The starting design, a nanobody, was modelled against one face of the UPF0145 protein DI628_01160 from Pseudomonadota, where it lay across two helical stretches and the edge of a strand.

Target: MLMITTNSVEGYRIRKYGPLVASEVVMGTNLFRDFFAKVRDVVGGRSGAFQEALKDARELVLQEMQEQAVAEGCNAVIGIDLDYGEISGGDKTMLLVAAQGTAVFIEPM

Starting nanobody: EVQLVESGGGLVQAGESLRLSCAASGSTSGITIMGWYRQPPGKQREGVAAITHSGSTEYAESVKGRFAISKANAKNTVYLQMNSLRPEDTAVYYCKVIRNGVNYWGQGTQVTVSS

Folding the sequences together gives this model.
Amino acid sequence: MLMITTNSVEGYRIRKYGPLVASEVVMGTNLFRDFFAKVRDVVGGRSGAFQEALKDARELVLQEMQEQAVAEGCNAVIGIDLDYGEISGGDKTMLLVAAQGTAVFIEPM
Amino acid sequence: EVQLVESGGGLVQAGESLRLSCAASGSTSGITIMGWYRQPPGKQREGVAAITHSGSTEYAESVKGRFAISKANAKNTVYLQMNSLRPEDTAVYYCKVIRNGVNYWGQGTQVTVSS
């Protein structure tokens, strides 16, 4: 499915405007460390774990938005905005990744 | 709010294989990582294998090369293929997911490996 940040797709017209679609996820900065928390020898620090967690979260929220768009009979999501936040508490930093956009049905002009 | 149902446990002989599955239902949006823990008789729970949404995997050292974790994205289902089973793999196997930073656990399924 086409997932873009612009409000239009060159060479296509919007036949149907669907609803706003949105998704969010809260997560730690190292997914494997969080999963294996009490098993130090299994979960080690990895270079790029934070970047991997952010990428995984972005892919997850976009996938959930796509599923919402499909359920509305749409074939694209336009005007996508991604927001990243930090939630701090105690010894742990949590990340918020949120996205929203407009589900549409587009067709070639 | 996430409900996890494991299946595929049983009694097998050493060297044989089993495939566990775990289906997540209920509020399944925001699951970032799924996988398996096990609790051997008289021991603490230990992590076995995990898979992220994007498909990255990690394994406990004791099962590397013998166990393989996979998932079916469309169904929020995770699988554990357990090959070359040993008596020390005998345990209750638990499905675990993390959704929005919160841990959820299944009821467990017994795996018994006889020599």
């Amino acid at each position: 499915m086409l997932m873009i940040t612009t409000n239009s797709v060159e060479g296509y017209r919007i036949r149907k405007y669907g609803p706003l679609v949105a998704s969010e996820v809260v997560m730690g900065t190292n997914l494997f460390r969080d999963f294996f928390a009490k098993v130090r020898d299994v979960v080690g620090g990895r270079s790029g774990a934070f970047q991997e967690a952010l990428k995984d979260a972005r892919e997850l929220v976009l996938q959930e938005m796509q599923e919402q768009a499909v359920a509305e009979g749409c074939n694209a999501v336009i005007g996508i905005d991604l927001d990243y936040g930090e939630i701090s508490g105690g010894d742990k930093t949590m990340l918020l990744v949120a996205a929203q956009g407009t589900a549409v049905f587009i067709e070639p002009m | 709010e996430v409900q996890l149902v494991e299946s595929g446990g049983g009694l097998v002989q050493a060297g044989e294989s089993l495939r566990l599955s775990c289906a997540a239902s209920g509020s399944t949006s925001g699951i970032t990582i799924m996988g398996w823990y096990r609790q051997p008789p008289g021991k603490q729970r230990e992590g076995v294998a995990a898979i992220t949404h994007s498909g990255s995997t990690e394994y406990a050292e004791s099962v590397k090369g013998r166990f393989a974790i996979s998932k079916a994205n469309a169904k929020n289902t995770v699988y554990l293929q357990m090959n070359s089973l040993r008596p020390e793999d005998t345990a209750v196997y638990y499905c675990k997911v993390i959704r929005n930073g919160v841990n959820y656990w299944g009821q467990g399924t017994q795996v018994t490996v006889s020599s």

Every structure and every judgement about binding here came from computational prediction, not measurement. Numbering runs sequentially along each chain, without an antibody scheme.

The binder's I33, Y37, A50, T52, S56, E58, K96 and I98 gathered around the target's hydrophobic L31, F32, F35 and F36. CDR2 also met the helix carrying target D56, E59 and L60, while CDR3 reached the strand at V25 and V26. In each swap below, the residue changed is the binder's and its contacts are the target's.

The first step combined G30->S and T32->L in CDR1 with H53->F in CDR2. G30 had made a backbone hydrogen bond to E64, T32 had only grazed its neighbours, and H53 had rested on E59, L60 and Q63. The result was superior by the score and became the incumbent. L32 now nestled among V25, M27, L31, D56, A57 and L60, S30 added contacts with V25 and the E24 backbone, and F53 kept the histidine's partners. Filling that largely greasy pocket probably helped, though no swap was isolated.

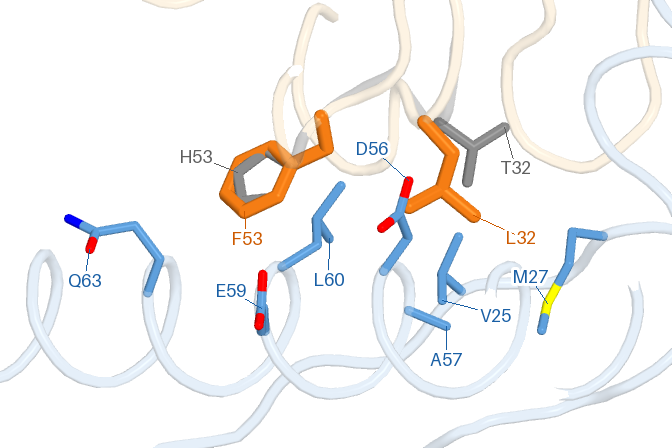
T32->L and H53->F beside target V25, M27, L60 and Q63, with old side chains gray, new ones orange and target residues blue. Throughout, dashed lines are the polar contacts of just the one model drawn; the text follows the consensus of the predictions, so the two can differ.

Next, L32->R replaced the leucine in that pocket. By the score it was far inferior. No reliable pose emerged, presumably because a long, charged side chain was hard to bury there.

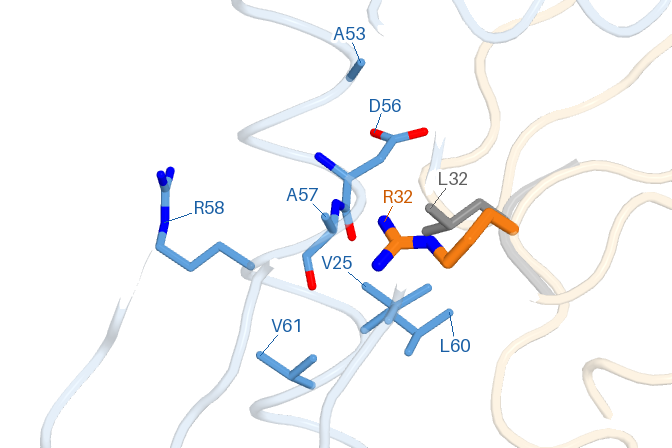
L32->R, laid onto the earlier design's pose, near target V25, D56 and L60.

S30->N, A50->M and T52->W then came together. S30 had bonded to E24 and E64, while A50 and T52 had sat against the F32 cluster. This variant proved far inferior and could not be placed with confidence. Larger side chains at 50 and 52 may have crowded the target's rings.

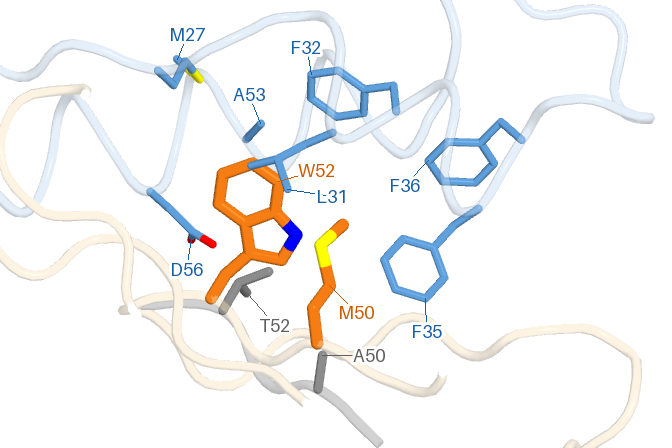
T52->W and A50->M with target L31, F32, F35 and F36.

S29->F, S30->I and I31->L altered CDR1, where S29 and I31 had just brushed E64 and L60, and S30 had touched E24, V25 and E64. The score rated it far inferior, and the binding mode was left uncertain. Losing the serine hydroxyl at 30 or distorting the loop could have contributed.

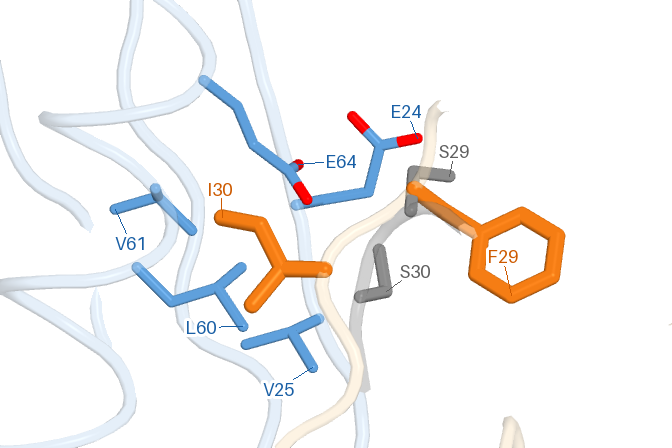
S30->I and S29->F, laid onto the earlier design's pose, near target E24, V25 and E64.

L32->E put an acid in place of the leucine lying against V25, M27 and L60. It was far inferior, with no dependable pose. Since both charges had fared badly, the pocket appeared to favor a neutral occupant.

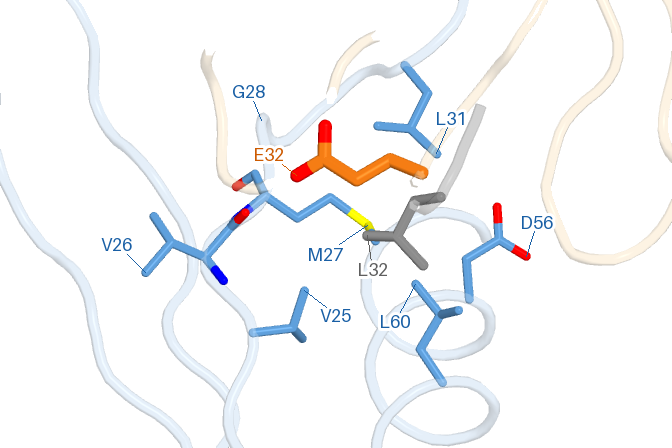
L32->E among target V25, M27, L31, D56 and L60.

The following step made M34->R, S54->R, E58->M and G101->D. M34 had skimmed F35, S54 had hydrogen-bonded to D56, E58 had leaned on F32 and F36, and G101 in CDR3 had hardly reached V26 and M94. Superior by the score, this became the incumbent. The pose shifted: R54 formed salt bridges with E52 and D56, M58 lay on F36 and V39, and D101 bonded to the backbone from G28 to L31. R34 found no steady partner. An arginine facing acids and a methionine facing hydrophobic residues both made chemical sense, but the credit could not be divided.

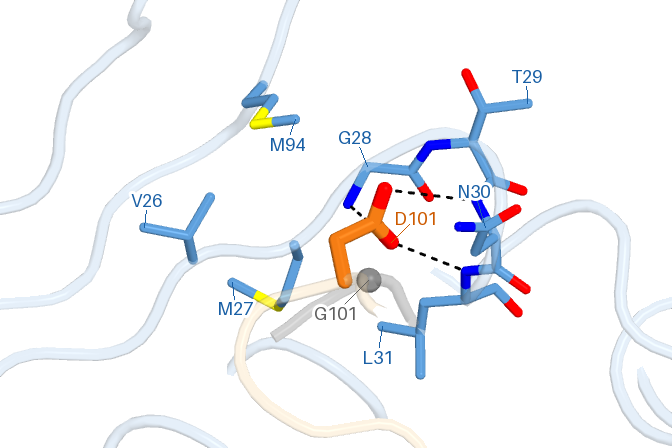
G101->D beside target M27, G28, T29, N30 and L31.

N103->S shortened a CDR3 residue that had touched N30. It too was superior and was carried forward. S103 made no lasting contact, but I33 regained F32 and F35, and Y37 recovered its bond to the F35 backbone, while Y37 and K96 let go of D34. In this incumbent, D101 lay by V26, K92 and M94, and M58 on F32 and F36. The smaller side chain may have let the binder settle back onto the aromatic patch.

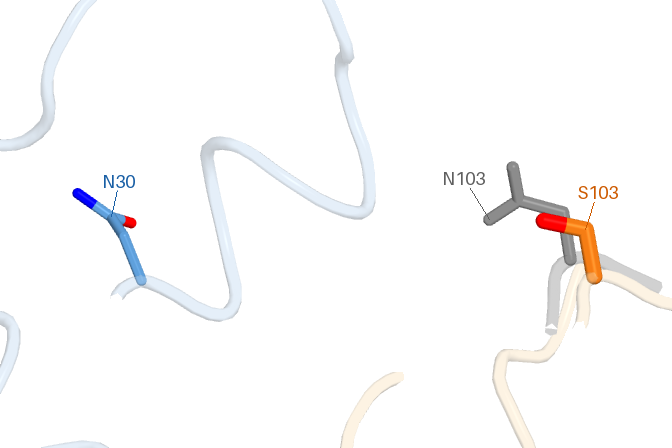
N103->S next to target N30.

S30->G, R54->S and M58->E restored three original residues, replacing the contacts of S30 with E24 and V25, R54 with E52 and D56, and M58 with F32 and F36. The score found this inferior. G30 kept only its bond to E64 and S54 bonded only to D56, while E58 still touched both rings. The missing salt bridges were a plausible cost, though not the only one.

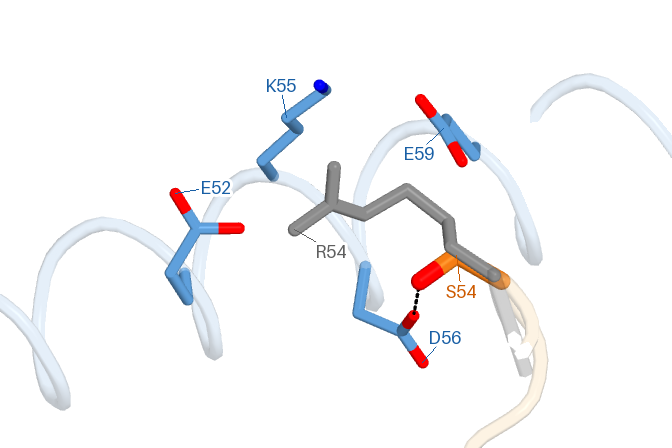
R54->S facing target E52, K55, D56 and E59.

R54->W changed only the arginine that paired with E52 and D56. The variant was far inferior and yielded no trustworthy pose. Serine had still allowed docking, so the rigid bulk of tryptophan probably mattered beyond the loss of charge.

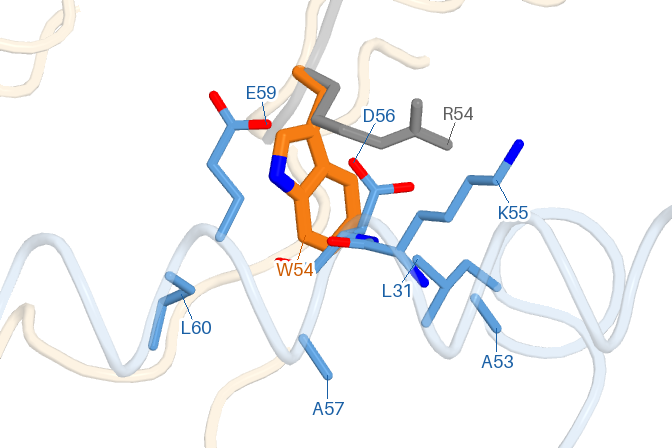
R54->W, laid onto the earlier design's pose, near target K55, D56 and E59.

Then came F53->L, M58->E and D101->G. F53 had spanned D56, E59, L60 and Q63, M58 had covered F32 and F36, and D101 had made a salt bridge with K92 and a backbone bond with V26. By the score, the combination was far inferior. L53 reached only D56 and L60, E58 stayed on the rings, and G101 was almost out of contact. Loosening the hold on both helix and strands likely explained the drop.

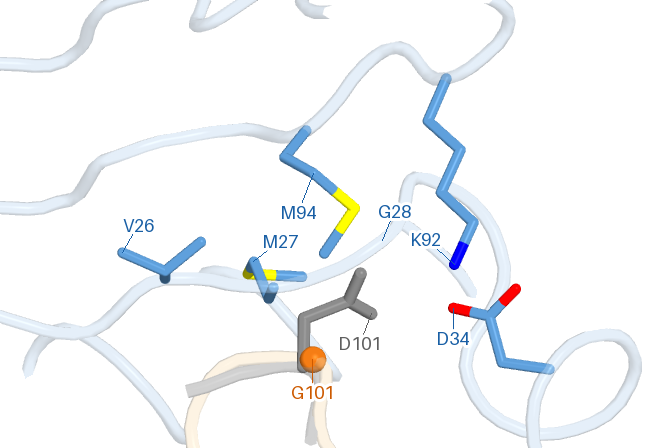
D101->G with target V26, D34, K92 and M94.

S30->Y, L32->V, T52->Y and M58->V changed the residues at E24 and V25, in the M27 pocket, against L31, and over F36, respectively. The outcome was far inferior, and the complex was not confidently modelled. The tyrosines may have been too large or the valines too short.

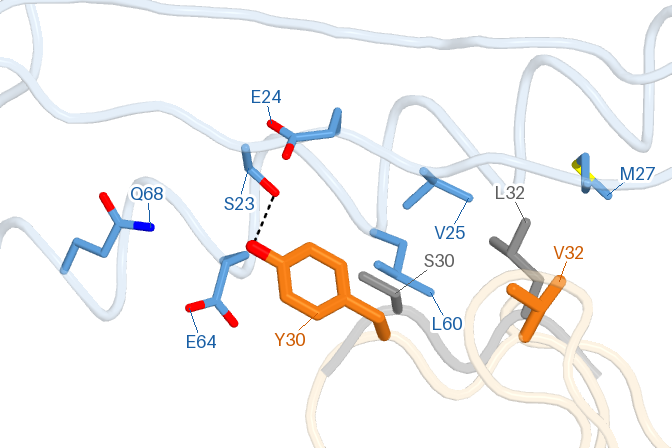
S30->Y and L32->V near target E24, V25, M27 and L60.

S29->N replaced a serine that lightly touched E64. The score was essentially unchanged, and the incumbent stayed. N29 touched E64 just as lightly, as suited a position on the rim.

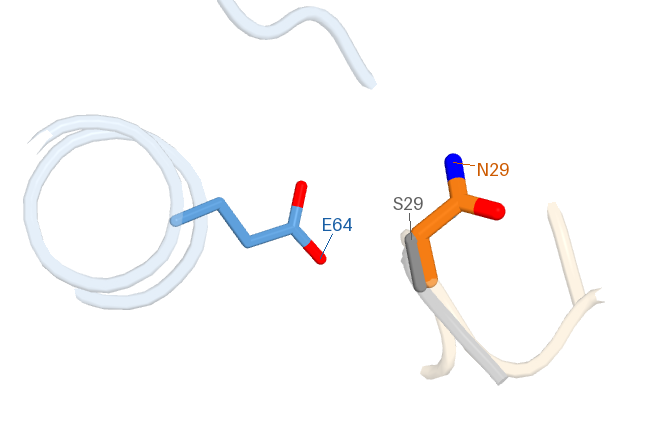
S29->N beside target E64.

S29->T, L32->F, F53->T and S56->T followed. S29 had bordered E64, L32 had filled its pocket, F53 had covered the helix from D56 to Q63, and S56 had touched F32. This was far inferior by the score. F32 of the binder no longer reached target V25 or L60, T53 held only D56, and S30 lost its contacts. T29 remained peripheral, and new bonds from T52 and T56 to E52 apparently could not make up for the poorer packing.

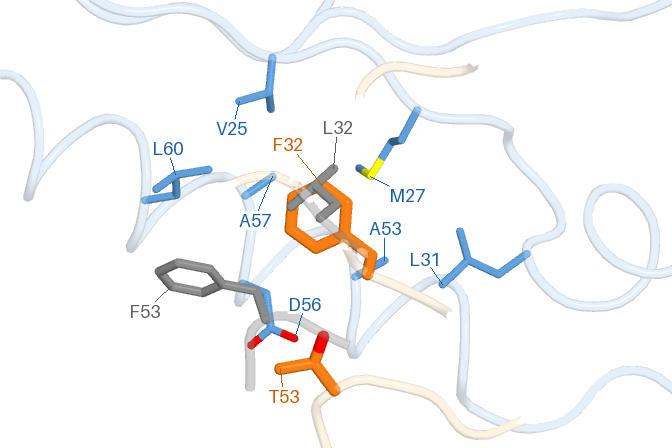
L32->F and F53->T with target V25, M27, D56 and L60.

L32->E was next joined by R34->M and R54->S, changing the pocket leucine, a residue marginally touching F35, and the partner of E52 and D56. The variant was far inferior, without a credible pose. Glutamate at 32 had done as much alone and was the likeliest cause.

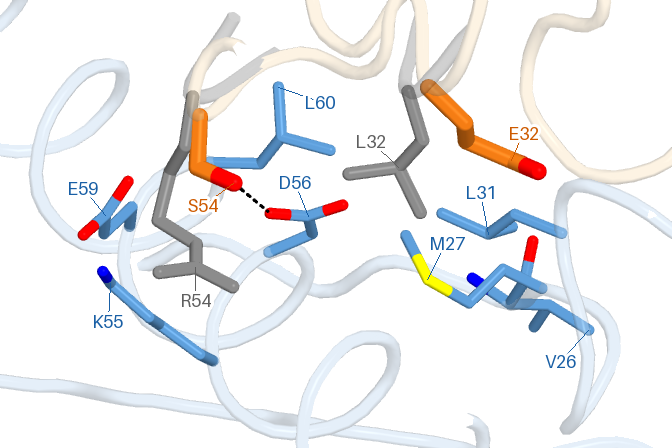
L32->E and R54->S near target M27, L31, D56 and L60.

G35->E added a side chain to a CDR1 glycine that had barely met target F35. By the score it proved far inferior. E35 only grazed F32, while L32 lost L31, I33 lost F35, and Y37 lost its backbone bond. The glycine probably left room for its neighbours to close on the target.

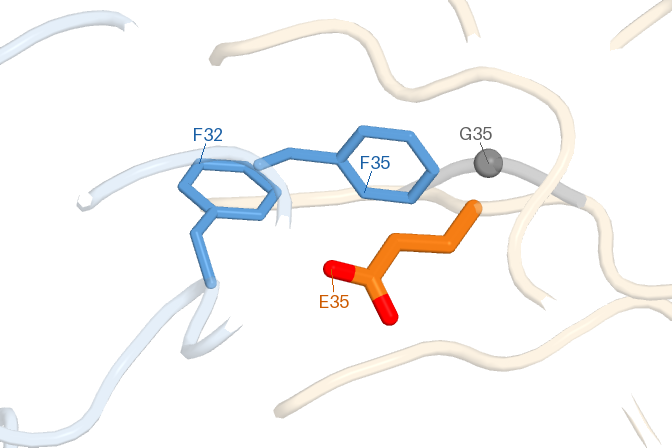
G35->E beside target F32 and F35.

S30->G, R54->S and M58->E were tried again, now with F53->S, which removed the ring lying on D56, E59, L60 and Q63. This was far inferior. S53 scarcely reached D56 and L60, and T52 came away from L31. The other three swaps had cost less by themselves, which pointed to a real contribution from F53.

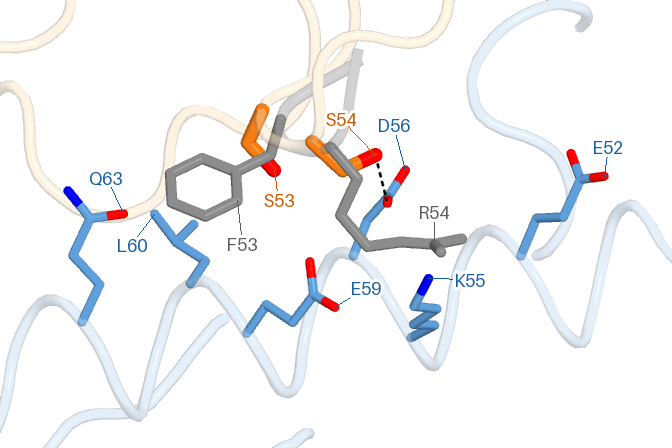
R54->S and F53->S along target E52, D56, E59, L60 and Q63.

R34->M, R54->S and D101->R replaced a slight contact with F35 and the salt bridges to E52, D56 and K92. The design came out inferior. M34 stayed marginal and S54 bonded only to D56. R101 paired with D34 but sat close to the like-charged K92, the reverse of the aspartate's situation. With R54 also gone, the preferred charge at 101 remained unsettled.

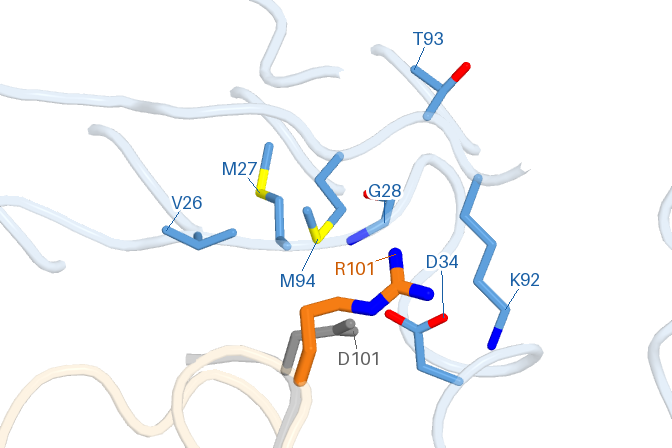
D101->R among target V26, D34, K92 and M94.

A50->M, R54->K, M58->V and K96->W were combined. A50 and M58 had touched the aromatic patch, R54 the acids, and K96 both the ring and backbone of F35. Far inferior by the score, the variant had no convincing pose. Bulk at 50 or 96 may have obstructed F35, so lysine at 54 could not be judged.

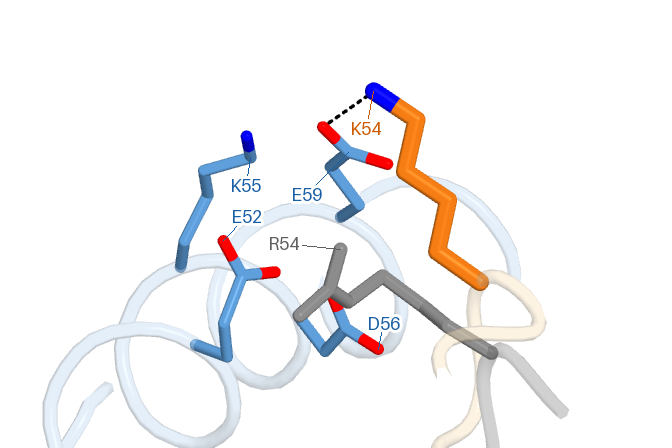
R54->K facing target E52, K55, D56 and E59.

T57->D changed a CDR2 residue at the fringe of F32. The score put it about level with the incumbent, which was kept. D57 remained at the fringe. S56 lost F32 and Y37 its bond to F35, and the contacts did not explain why this cost so little.

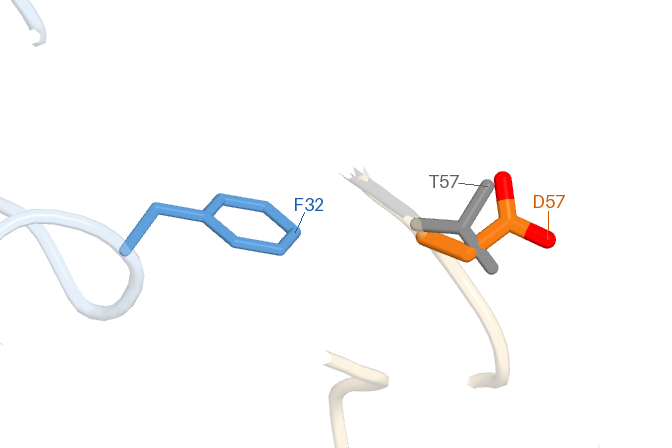
T57->D next to target F32.

The best design overall was therefore the one reached with N103->S, which also carried G30->S, T32->L, M34->R, H53->F, S54->R, E58->M and G101->D. It was far superior to the start by the score, and its interface was predicted with confidence.

Final nanobody: EVQLVESGGGLVQAGESLRLSCAASGSTSSILIRGWYRQPPGKQREGVAAITFRGSTMYAESVKGRFAISKANAKNTVYLQMNSLRPEDTAVYYCKVIRNDVSYWGQGTQVTVSS

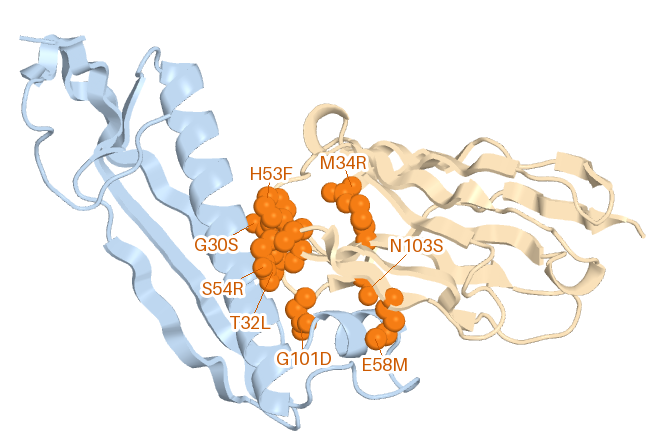
The whole final complex, with the target pale blue, the binder pale orange and side chains that differ from the start as orange spheres.

The predictions favored a binder that wrapped the target's L31, F32, F35 and F36 closely, using I33, Y37, M58, K96 and I98, with small residues at 35, 50 and 52. They favored leucine at 32 for the pocket by target V25, M27 and L60, phenylalanine at 53 along the helix, and arginine at 54 against E52 and D56. Serine suited 103, while S30 and D101 made useful-looking strand contacts but were never tested alone. Positions 29 and 57 tolerated the single polar swaps tried. The clearest things to avoid were charge at 32, glutamate at 35, tryptophan at 54 and a small residue at 53. Added bulk at 30, 50, 52 or 96 was also suspect, though it was only seen in combination.